Interviewer: The target is acetyl-CoA synthetase from an Acidobacteriota bacterium: MSGREVFLKYYHLAREENRGFLLEHEAAEVCLSYQLPLPKADLAANQEEAISIAEKLGYPVVMKVVSPQVLHKSDVGGVRVGIQTREQLVEAYDAIVESVKQHSPEAQIRGQVIAKMAGEGVETIVGLKRDEVFGPVVMFGIGGIFVEVYQDVTFRLCPVGEKEVEDMLREVKGYKLLDGFRGKPKADMDALKKVILAVCALGTENPEVGSVDLNPVLVNGEGALALDTRIVLQ

The starting nanobody, numbered sequentially along its chain, is: QVQLQESGGGLVQPGGSLRLSCAASGSIIIHYNLGWYRQAPGKQRELVAAINVIGITKYADSVKGRFTISRDNAKNTVYLQMNSLKPEDTAVYYCTADDMLGRDRYWGQGTQVTVSS

Backbone model:
């Protein structure tokens, strides 16, 4: 199926549920259809499946709740990172269910996504926001304090070419962090460029997308991984 | 919270010029798409001009060639230069800012422009 066809499948499902965003596993399938690099992950319908998935992927793993009423999982205690043992996974599963029920008693829990924990790298942010006048605008920044405090971000109007994206990456003041800072290998800039191009394609091809938020996109010498994906409809 | 304050409106004769200013406070506007909208009595609010985070501009057909939007990020201000004004330009003009890093859109309280003989 094309990326547009995959998106439309989940767009219609979200509309039937009066939901303004795609669920974690739905957004992941859309992103994968645009060749965005994601960690290995699977949806567990229950705790036994979560254990099986985690052991197949290998610890450490990340667990994220899936609910049609929950967009911002961290706000309701719906994310656990760094699960290293079966015992920790069982505890995390139960803790997430309890926390979500306390914060959002009406929320339906459809399961939990289990994802392989990523290695090390520079955390970046790639986003897209549709402007009602100008259409889709892609954003790039270095994660953490550079974006949150210094607002060190750059923008381009989609669609973009490879040259435009190369310029976009060099415009951030934190660029040196990608270029072999403090003896670290240089980040795979080609992989990062492909992420930005794919996000623009996703936004350009799908006018029903209001925003895309890939935060973080982890970049190292071996490639890039979008560790969190959020797709908000309009 | 971003607050927008328009100024520079007033009464002007047909063919005249005005420069509207919109000063922003509470946040830096560099991450905002900025615009001017207007609303005449009994009419729908309409876009007049917009300038995005990259500096690309768009204009309503009715004002193209006569109006110029610009932004001064250092002064946290957006401008609308209005030349060759016509009676049909009479409206309340609103400044807008749409946060490209967030979800919020902000509006000023408006400034009256009246073009009359």
């Amino acid at each position: 199926m094309s990326g547009r066809e995959v998106f439309l499948k989940y767009y219609h499902l979200a509309r039937e549920e009066n939901r303004g965003f795609l669920l974690e596993h739905e957004a992941a399938e859309v992103c994968l259809s645009y060749q965005l690099p994601l960690p290995k992950a699977d949806l567990a319908a229950n705790q036994e499946e979560a254990i099986s998935i985690a052991e197949k992927l290998g610890y450490p793993v990340v667990m994220k709740v899936v609910s049609p009423q929950v967009l911002h999982k961290s706000d309701v205690g719906g994310v656990r990172v760094g699960i290293q043992t079966r015992e920790q996974l069982v505890e995390a599963y139960d803790a997430i269910v309890e926390s979500v029920k306390q914060h959002s008693p009406e929320a339906q829990i459809r399961g939990q996504v289990i994802a392989k924990m990523a290695g090390e790298g520079v955390e970046t942010i790639v986003g897209l926001k549709r402007d009602e006048v100008f259409g889709p605008v892609v954003m790039f920044g270095i994660g953490g304090i550079f974006v949150e405090v210094y607002q060190d971000v750059t923008f381009r109007l989609c669609p973009v070419g490879e040259k435009e994206v190369e310029d976009m990456l060099r415009e951030v003041k934190g660029y040196k962090l990608l270029d072999g800072f403090r003896g670290k290998p240089k980040a795979d800039m080609d992989a990062l460029k492909k992420v930005i191009l794919a996000v623009c394609a996703l936004g350009t091809e799908n006018p029903e997308v209001g925003s895309v938020d890939l935060n973080p996109v982890l970049v190292n010498g071996e490639g890039a991984l979008a560790l969190d994906t959020r797709i908000v409809l309009q | 919270q971003v607050q927008l304050q328009e100024s520079g409106g007033g009464l002007v004769q047909p063919g005249g010029s005005l420069r509207l200013s919109c000063a922003a406070s509470g946040s830096i506007i560099i991450h905002y798409n900025l615009g001017w909208y207007r609303q005449a009595p009994g009419k729908q609010r309409e876009l007049v001009a917009a300038i995005n985070v990259i500096g690309i501009t768009k204009y309503a057909d009715s004002v193209k060639g006569r109006f110029t939007i610009s932004r001064d990020n250092a002064k946290n201000t957006v401008y609308l230069q209005m030349n060759s004004l016509k009676p049909e330009d009479t409206a309340v003009y609103y400044c807008t800012a749409d946060d490209m890093l967030g979800r919020d859109r902000y509006w000023g309280q408006g400034t009256q422009v009246t073009v009359s003989s």

Designer: Every structure and outcome here comes from a prediction model, with no binding measured.

Interviewer: The first step makes Leu101→Ser, Gly102→Asp and Arg103→Asp in the binder's CDR3. What happens?

Designer: Leu101 rests against target Met139, Gln151, Val153 and Phe155. The Gly102 backbone hydrogen-bonds to target Lys129, and Arg103 to target His72. After the substitutions, predicted binding is far weaker, with no reliable bound arrangement. Stripping leucine from a largely hydrophobic patch is one plausible cause.

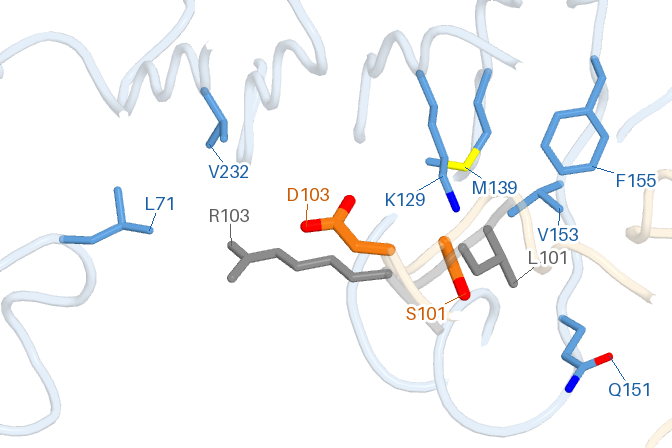
Arg103→Asp and Leu101→Ser near target Lys129, Met139 and Phe155, with old side chains gray, new ones orange and target residues blue. Here and below, any dashes link polar atoms that lie close in one sampled model; the text goes by what most predictions agree on, which may be fewer bonds.

Interviewer: What about Ile56→Phe, Asp98→Ser and Leu101→Phe?

Designer: Ile56 in CDR2 touches target Leu157, Asp98 forms a salt bridge with target Lys129, and Leu101 covers that hydrophobic patch. The variant ranks far worse and cannot be placed confidently. Serine lacks the bridging charge, and the rings may be too bulky.

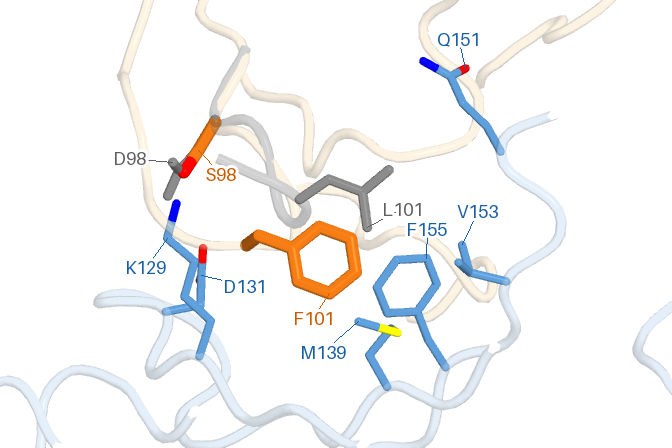
Leu101→Phe and Asp98→Ser, overlaid on the earlier pose, near target Lys129, Met139 and Phe155.

Interviewer: And Asn52→Trp, Ile54→Val and Lys58→Phe, all in CDR2?

Designer: Asn52 touches target Phe134, and Ile54 lies along target Phe155, Arg156 and Leu157. Lys58 contacts target Val133 and Phe134, hydrogen-bonding to the former's backbone. Predicted affinity falls sharply, and no dependable complex emerges. Tryptophan may crowd Phe134, while phenylalanine cannot supply lysine's hydrogen bond.

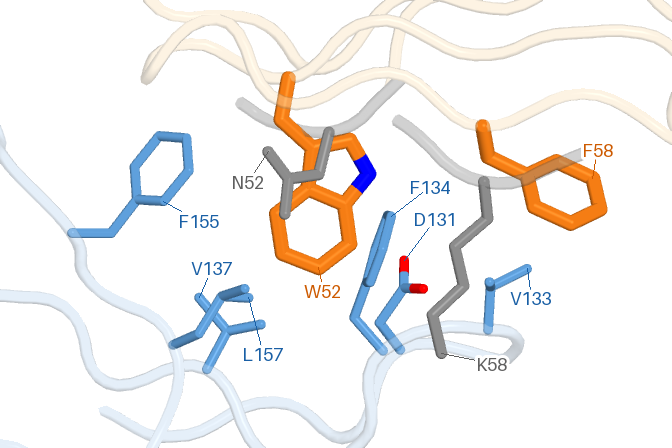
Asn52→Trp and Lys58→Phe with target Val133 and Phe134.

Interviewer: How does Asn52→Tyr fare with Asp99→Trp?

Designer: Asn52 sits against target Phe134, and the backbone of Asp99 in CDR3 bonds to target Lys129. This design is much less likely to bind, by the model, and its placement is uncertain. A large ring at 52 is again a suspect, though tryptophan could also distort CDR3.

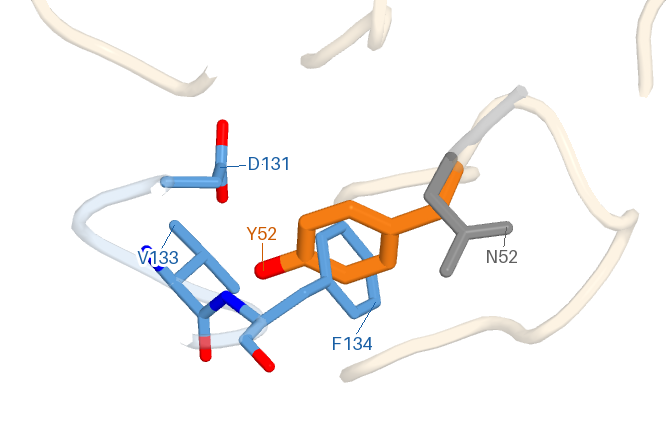
Asn52→Tyr, overlaid on the earlier pose, near target Asp131, Val133 and Phe134.

Interviewer: Next come Asn52→His, Leu101→His and Arg103→Thr.

Designer: The original residues meet the target at Phe134, the Met139 patch and His72, respectively. The combination is predicted to be very damaging. There is no trustworthy pose to inspect, but polar histidine probably suits that patch less well than leucine.

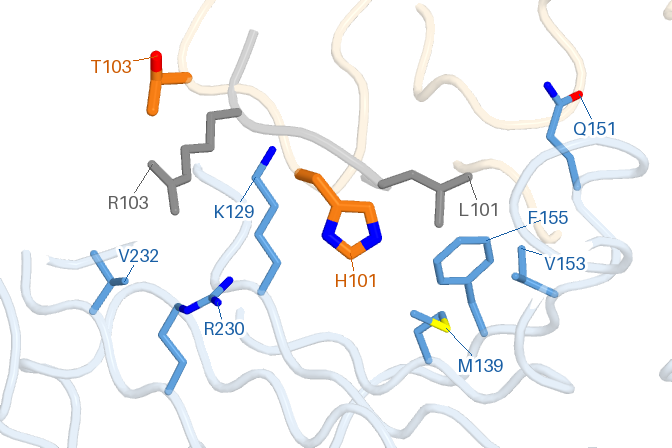
Leu101→His and Arg103→Thr near target Met139, Phe155 and Arg230.

Interviewer: What do His31→Phe, Asp98→Lys and Gly102→Ser do?

Designer: His31 in CDR1 hydrogen-bonds to target Gln151 and touches Val153, while Asp98 and Gly102 both hold target Lys129. Predicted binding is much weaker, and the model settles on no clear complex. Lysine at 98 would face another positive charge, and phenylalanine cannot make histidine's hydrogen bonds, so either could contribute.

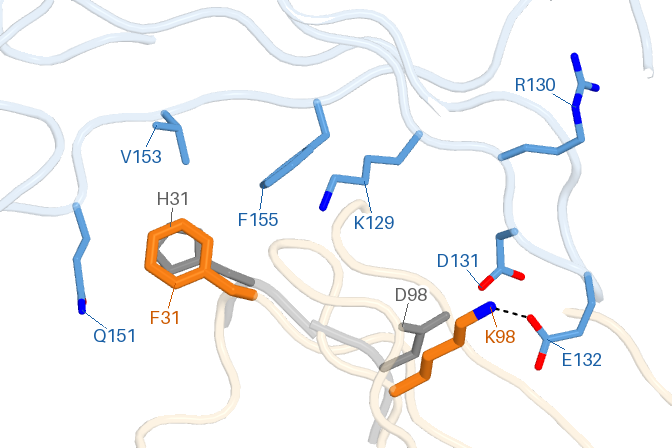
His31→Phe and Asp98→Lys near target Lys129, Asp131 and Gln151.

Interviewer: And Met100→Val with Leu101→Asp?

Designer: Met100 lies against target Lys129, Val137 and Phe155, next to the patch under Leu101. The pair ranks far worse, without a credible docking. Shortening one hydrophobic side chain and charging the other likely spoils CDR3's fit to these strands.

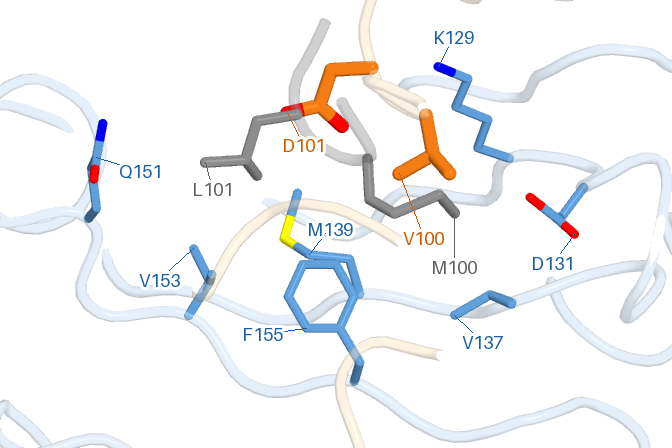
Leu101→Asp and Met100→Val, overlaid on the earlier pose, near target Val137, Met139 and Phe155.

Interviewer: What about Asn33→Val with Asn52→Ala?

Designer: In the starting design, still unbeaten, Asn33 in CDR1 hydrogen-bonds to target Asp131 and Asn52 touches target Phe134. Predicted affinity rises greatly, making this the best design so far, and both substitutions carry forward. Val33 now contacts Asp131 and Phe134, and Ala52 still meets Phe134, although binder Ile54 loses target Leu157. Small nonpolar side chains seem to suit the aromatic ring better than amides do, but neither substitution can be credited alone.

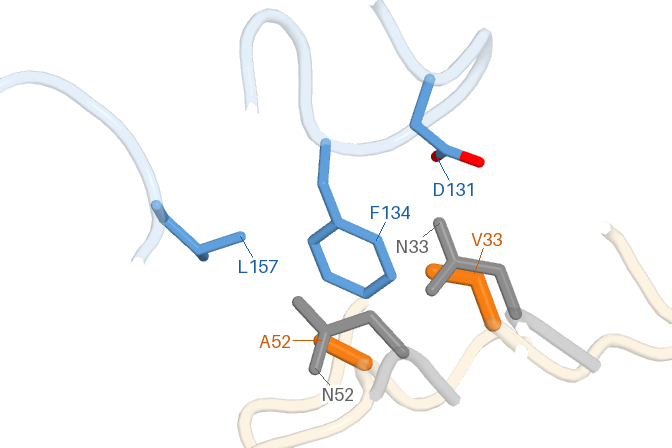
Asn33→Val and Asn52→Ala with target Asp131, Phe134 and Leu157.

Interviewer: From there, what follows from Val33→Leu and Arg105→Ala?

Designer: Val33 touches target Asp131 and Phe134, and Arg105 in CDR3 forms a salt bridge with target Glu132. Predicted binding is far weaker than for the best design so far. Leu33 keeps Asp131 but loses Phe134, and Ala105 makes no lasting contact. Either loss could matter, and a longer hydrophobic side chain need not fit better.

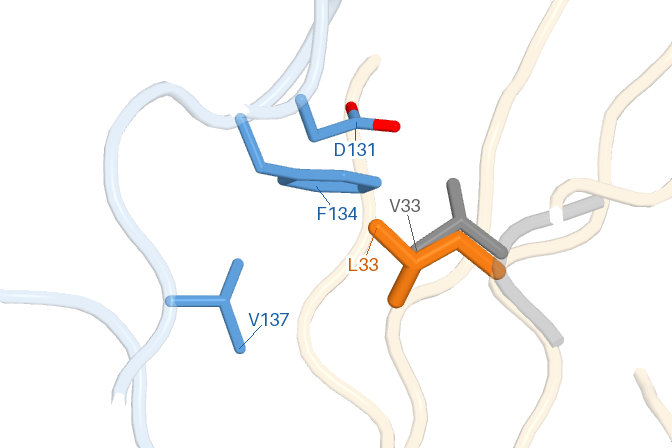
Val33→Leu near target Asp131, Phe134 and Val137.

Interviewer: How about Ile28→Thr and Val53→Pro?

Designer: Ile28 in CDR1 only grazes target Gln151, and Val53 in CDR2 leans on target Phe155. The variant ranks better and becomes the best design so far. Thr28 and Pro53 keep those same contacts, while binder His31 loses one hydrogen bond to Gln151 but retains the one to its backbone. The contacts don't explain the gain, though proline might steady the loop.

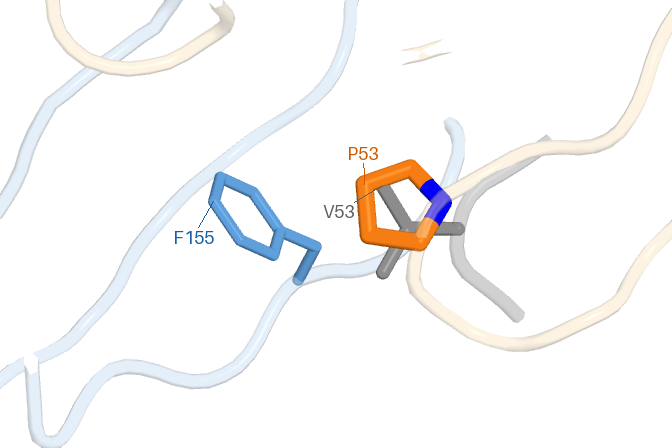
Val53→Pro beside target Phe155.

Interviewer: Next are Ile51→Val, Ala52→His and Arg105→Tyr.

Designer: Ile51 skims target Phe134, Ala52 sits against it, and Arg105 pairs with target Glu132. Together the substitutions are predicted to be highly damaging. His52 reaches target Phe134, Val137 and Phe155, Val51 still skims Phe134, and Tyr105 hardly meets Glu132. Binder Ile54 also loses target Arg156, and binder Met100 loses Val137. Histidine may gain its contacts at its neighbors' expense, consistent with the other rings tried at 52.

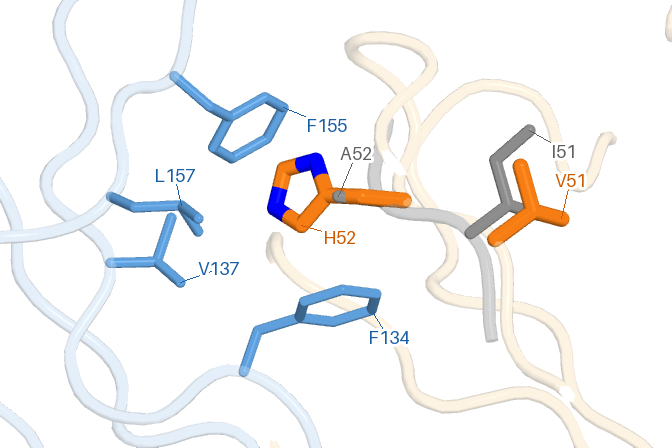
Ala52→His and Ile51→Val near target Phe134, Val137 and Phe155.

Interviewer: What happens with Val33→Pro and Leu101→Phe?

Designer: Val33 contacts target Asp131 and Phe134, and Leu101 covers the target's Met139 patch. By the model, the result is far less likely to bind and has no convincing pose. Proline may disturb the backbone, or the patch may accommodate a branched chain better than a flat ring.

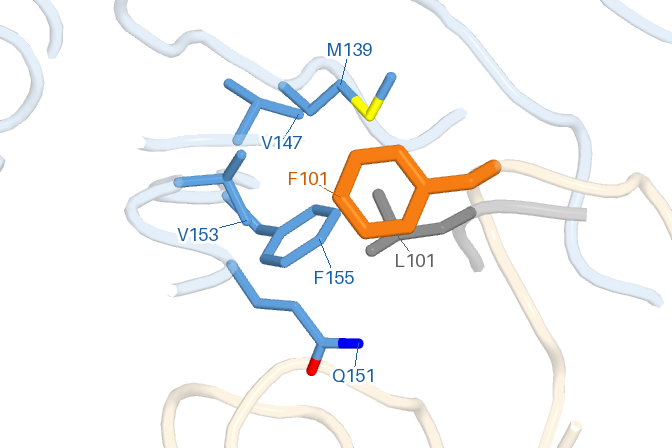
Leu101→Phe near target Met139, Val153 and Phe155.

Interviewer: And Val33→Gln with Arg105→Gly?

Designer: These replace the valine beside target Asp131 and Phe134 and the arginine paired with target Glu132. Predicted affinity falls steeply. Gln33 keeps both of valine's partners, but Gly105 has no stable contact, and binder Met100 stops touching target Lys129. An amide beside Phe134, a looser CDR3 or the missing link to Glu132 could be responsible.

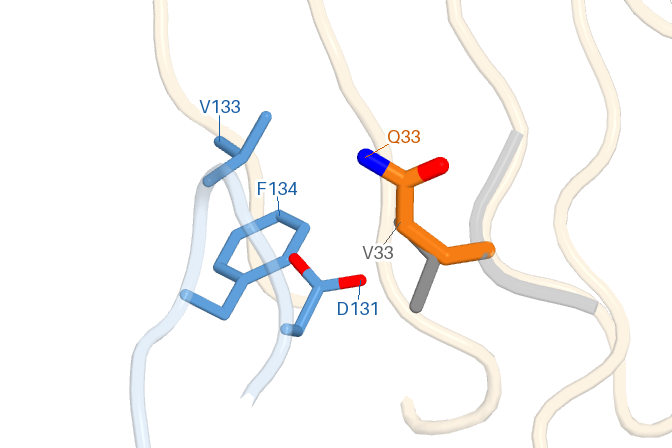
Val33→Gln with target Asp131, Val133 and Phe134.

Interviewer: What of Thr28→Ser and Asp98→Leu?

Designer: Thr28 brushes target Gln151, while Asp98 bridges to target Lys129 near the like-charged target Asp131. This step ranks far worse. Ser28 has no consistent partner, and Leu98 only grazes Asp131. Since position 28 is peripheral, the lost salt bridge is the likelier cause, apparently outweighing any relief of repulsion.

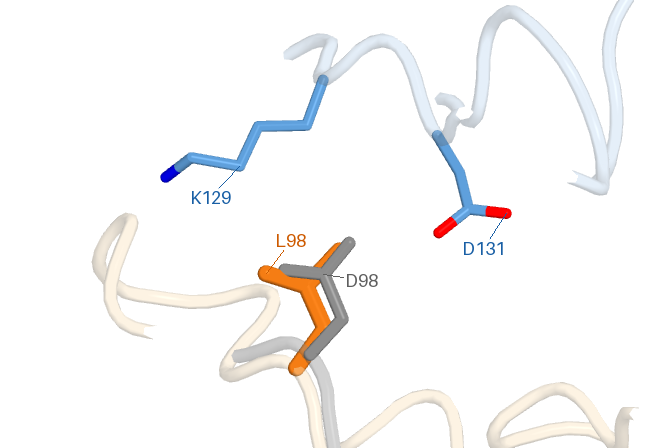
Asp98→Leu near target Lys129 and Asp131.

Interviewer: How do Thr28→Met, His31→Val and Met100→Trp fare?

Designer: Thr28 brushes target Gln151, and His31 bonds to that residue's backbone while touching target Val153 and Phe155. Met100 meets target Lys129, Val137 and Phe155. Predicted binding is much weaker. Met28 stays marginal, and Val31 loses the hydrogen bond and Val153. Trp100 spreads onto target Gly127, Leu128 and Met139, but binder Asp98 loses its salt bridge and binder Leu101 leaves Gln151 and Val153. The large ring may push its neighbors out of place.

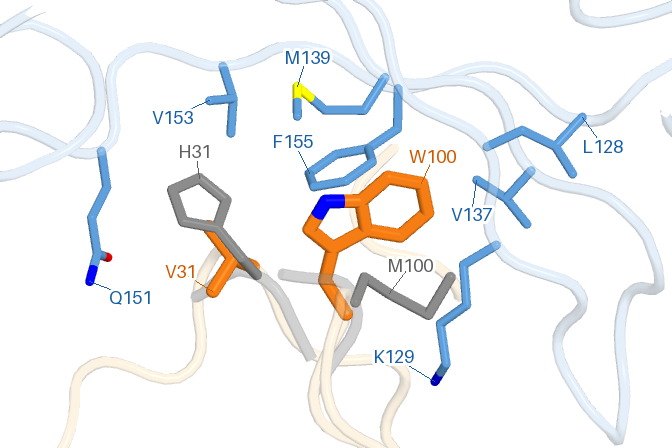
Met100→Trp and His31→Val near target Lys129, Val137, Gln151 and Phe155.

Interviewer: Then Val33→His, Pro53→Asn and Ile54→Thr?

Designer: Val33 meets target Asp131 and Phe134. Pro53 and Ile54 lie against target Phe155, with Ile54 also reaching Arg156. Predicted affinity falls a long way, leaving the pose unresolved. All three substitutions add polarity beside aromatic rings, which probably favor nonpolar partners.

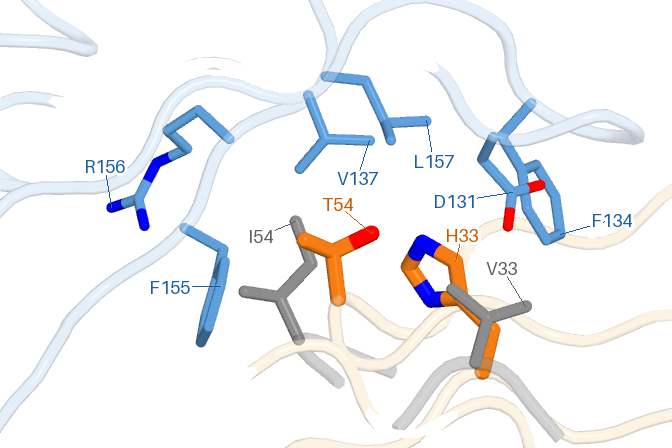
Val33→His and Ile54→Thr near target Phe134, Phe155 and Arg156.

Interviewer: What about Gly55→Asn, Arg103→Pro and Arg105→Tyr?

Designer: Gly55 in CDR2 has no regular contact, Arg103 now only skims target Lys129, Ser211 and Val232, and Arg105 bridges to target Glu132. The set is predicted to be advantageous, and all three are kept. Tyr105 hydrogen-bonds to Glu132, Pro103 grazes Lys129, and Asn55 has no steady partner. Binder Met100 gains target Asp131, while binder Leu101 loses target Gln151. Proline may help shape CDR3. Tyr105 also appeared in a much weaker variant, so its value probably depends on the accompanying substitutions.

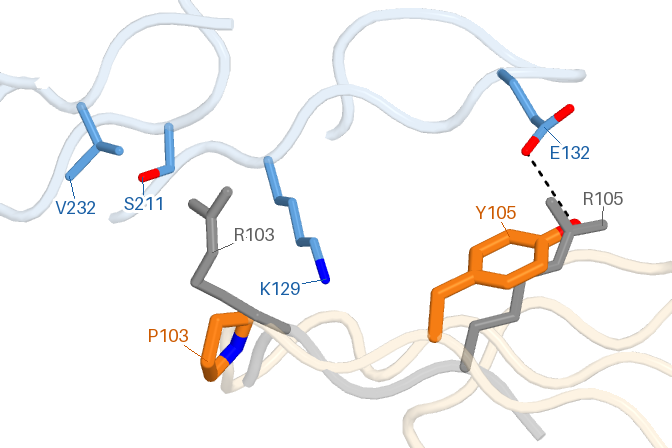
Arg105→Tyr and Arg103→Pro near target Lys129, Glu132, Ser211 and Val232.

Interviewer: Which design is best overall?

Designer: The one from that step: QVQLQESGGGLVQPGGSLRLSCAASGSTIIHYVLGWYRQAPGKQRELVAAIAPINITKYADSVKGRFTISRDNAKNTVYLQMNSLKPEDTAVYYCTADDMLGPDYYWGQGTQVTVSS

It carries Ile28→Thr, Asn33→Val, Asn52→Ala, Val53→Pro, Gly55→Asn, Arg103→Pro and Arg105→Tyr. It ranks far better than the start, and its interface is predicted with confidence.

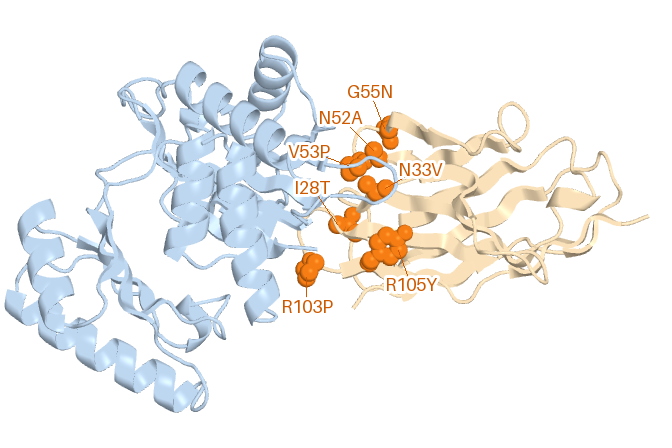
The final complex, with the target pale blue, the binder pale orange and side chains that differ from the start as orange spheres.

Interviewer: So what does this target want from a binder?

Designer: The predictions favor compact nonpolar side chains around target Phe134, namely valine at binder position 33 and alanine at 52. The target strands bearing Val137, Met139, Phe155 and Leu157 take hydrophobic cover from binder Pro53, Ile54, Ile56, Met100 and Leu101.

They also favor keeping the polar anchors. Binder Asp98 and the backbone at 99 and 102 hold target Lys129, while binder His31 and Lys58 bond to the target backbone at Gln151 and Val133. Position 105 does best with a side chain able to bond to target Glu132.

The predictions disfavor designs with rings at 52, tryptophan or valine at 100, polar or aromatic replacements at 101, or no negative charge at 98. Every step changes several residues, so these preferences are inferred from combinations.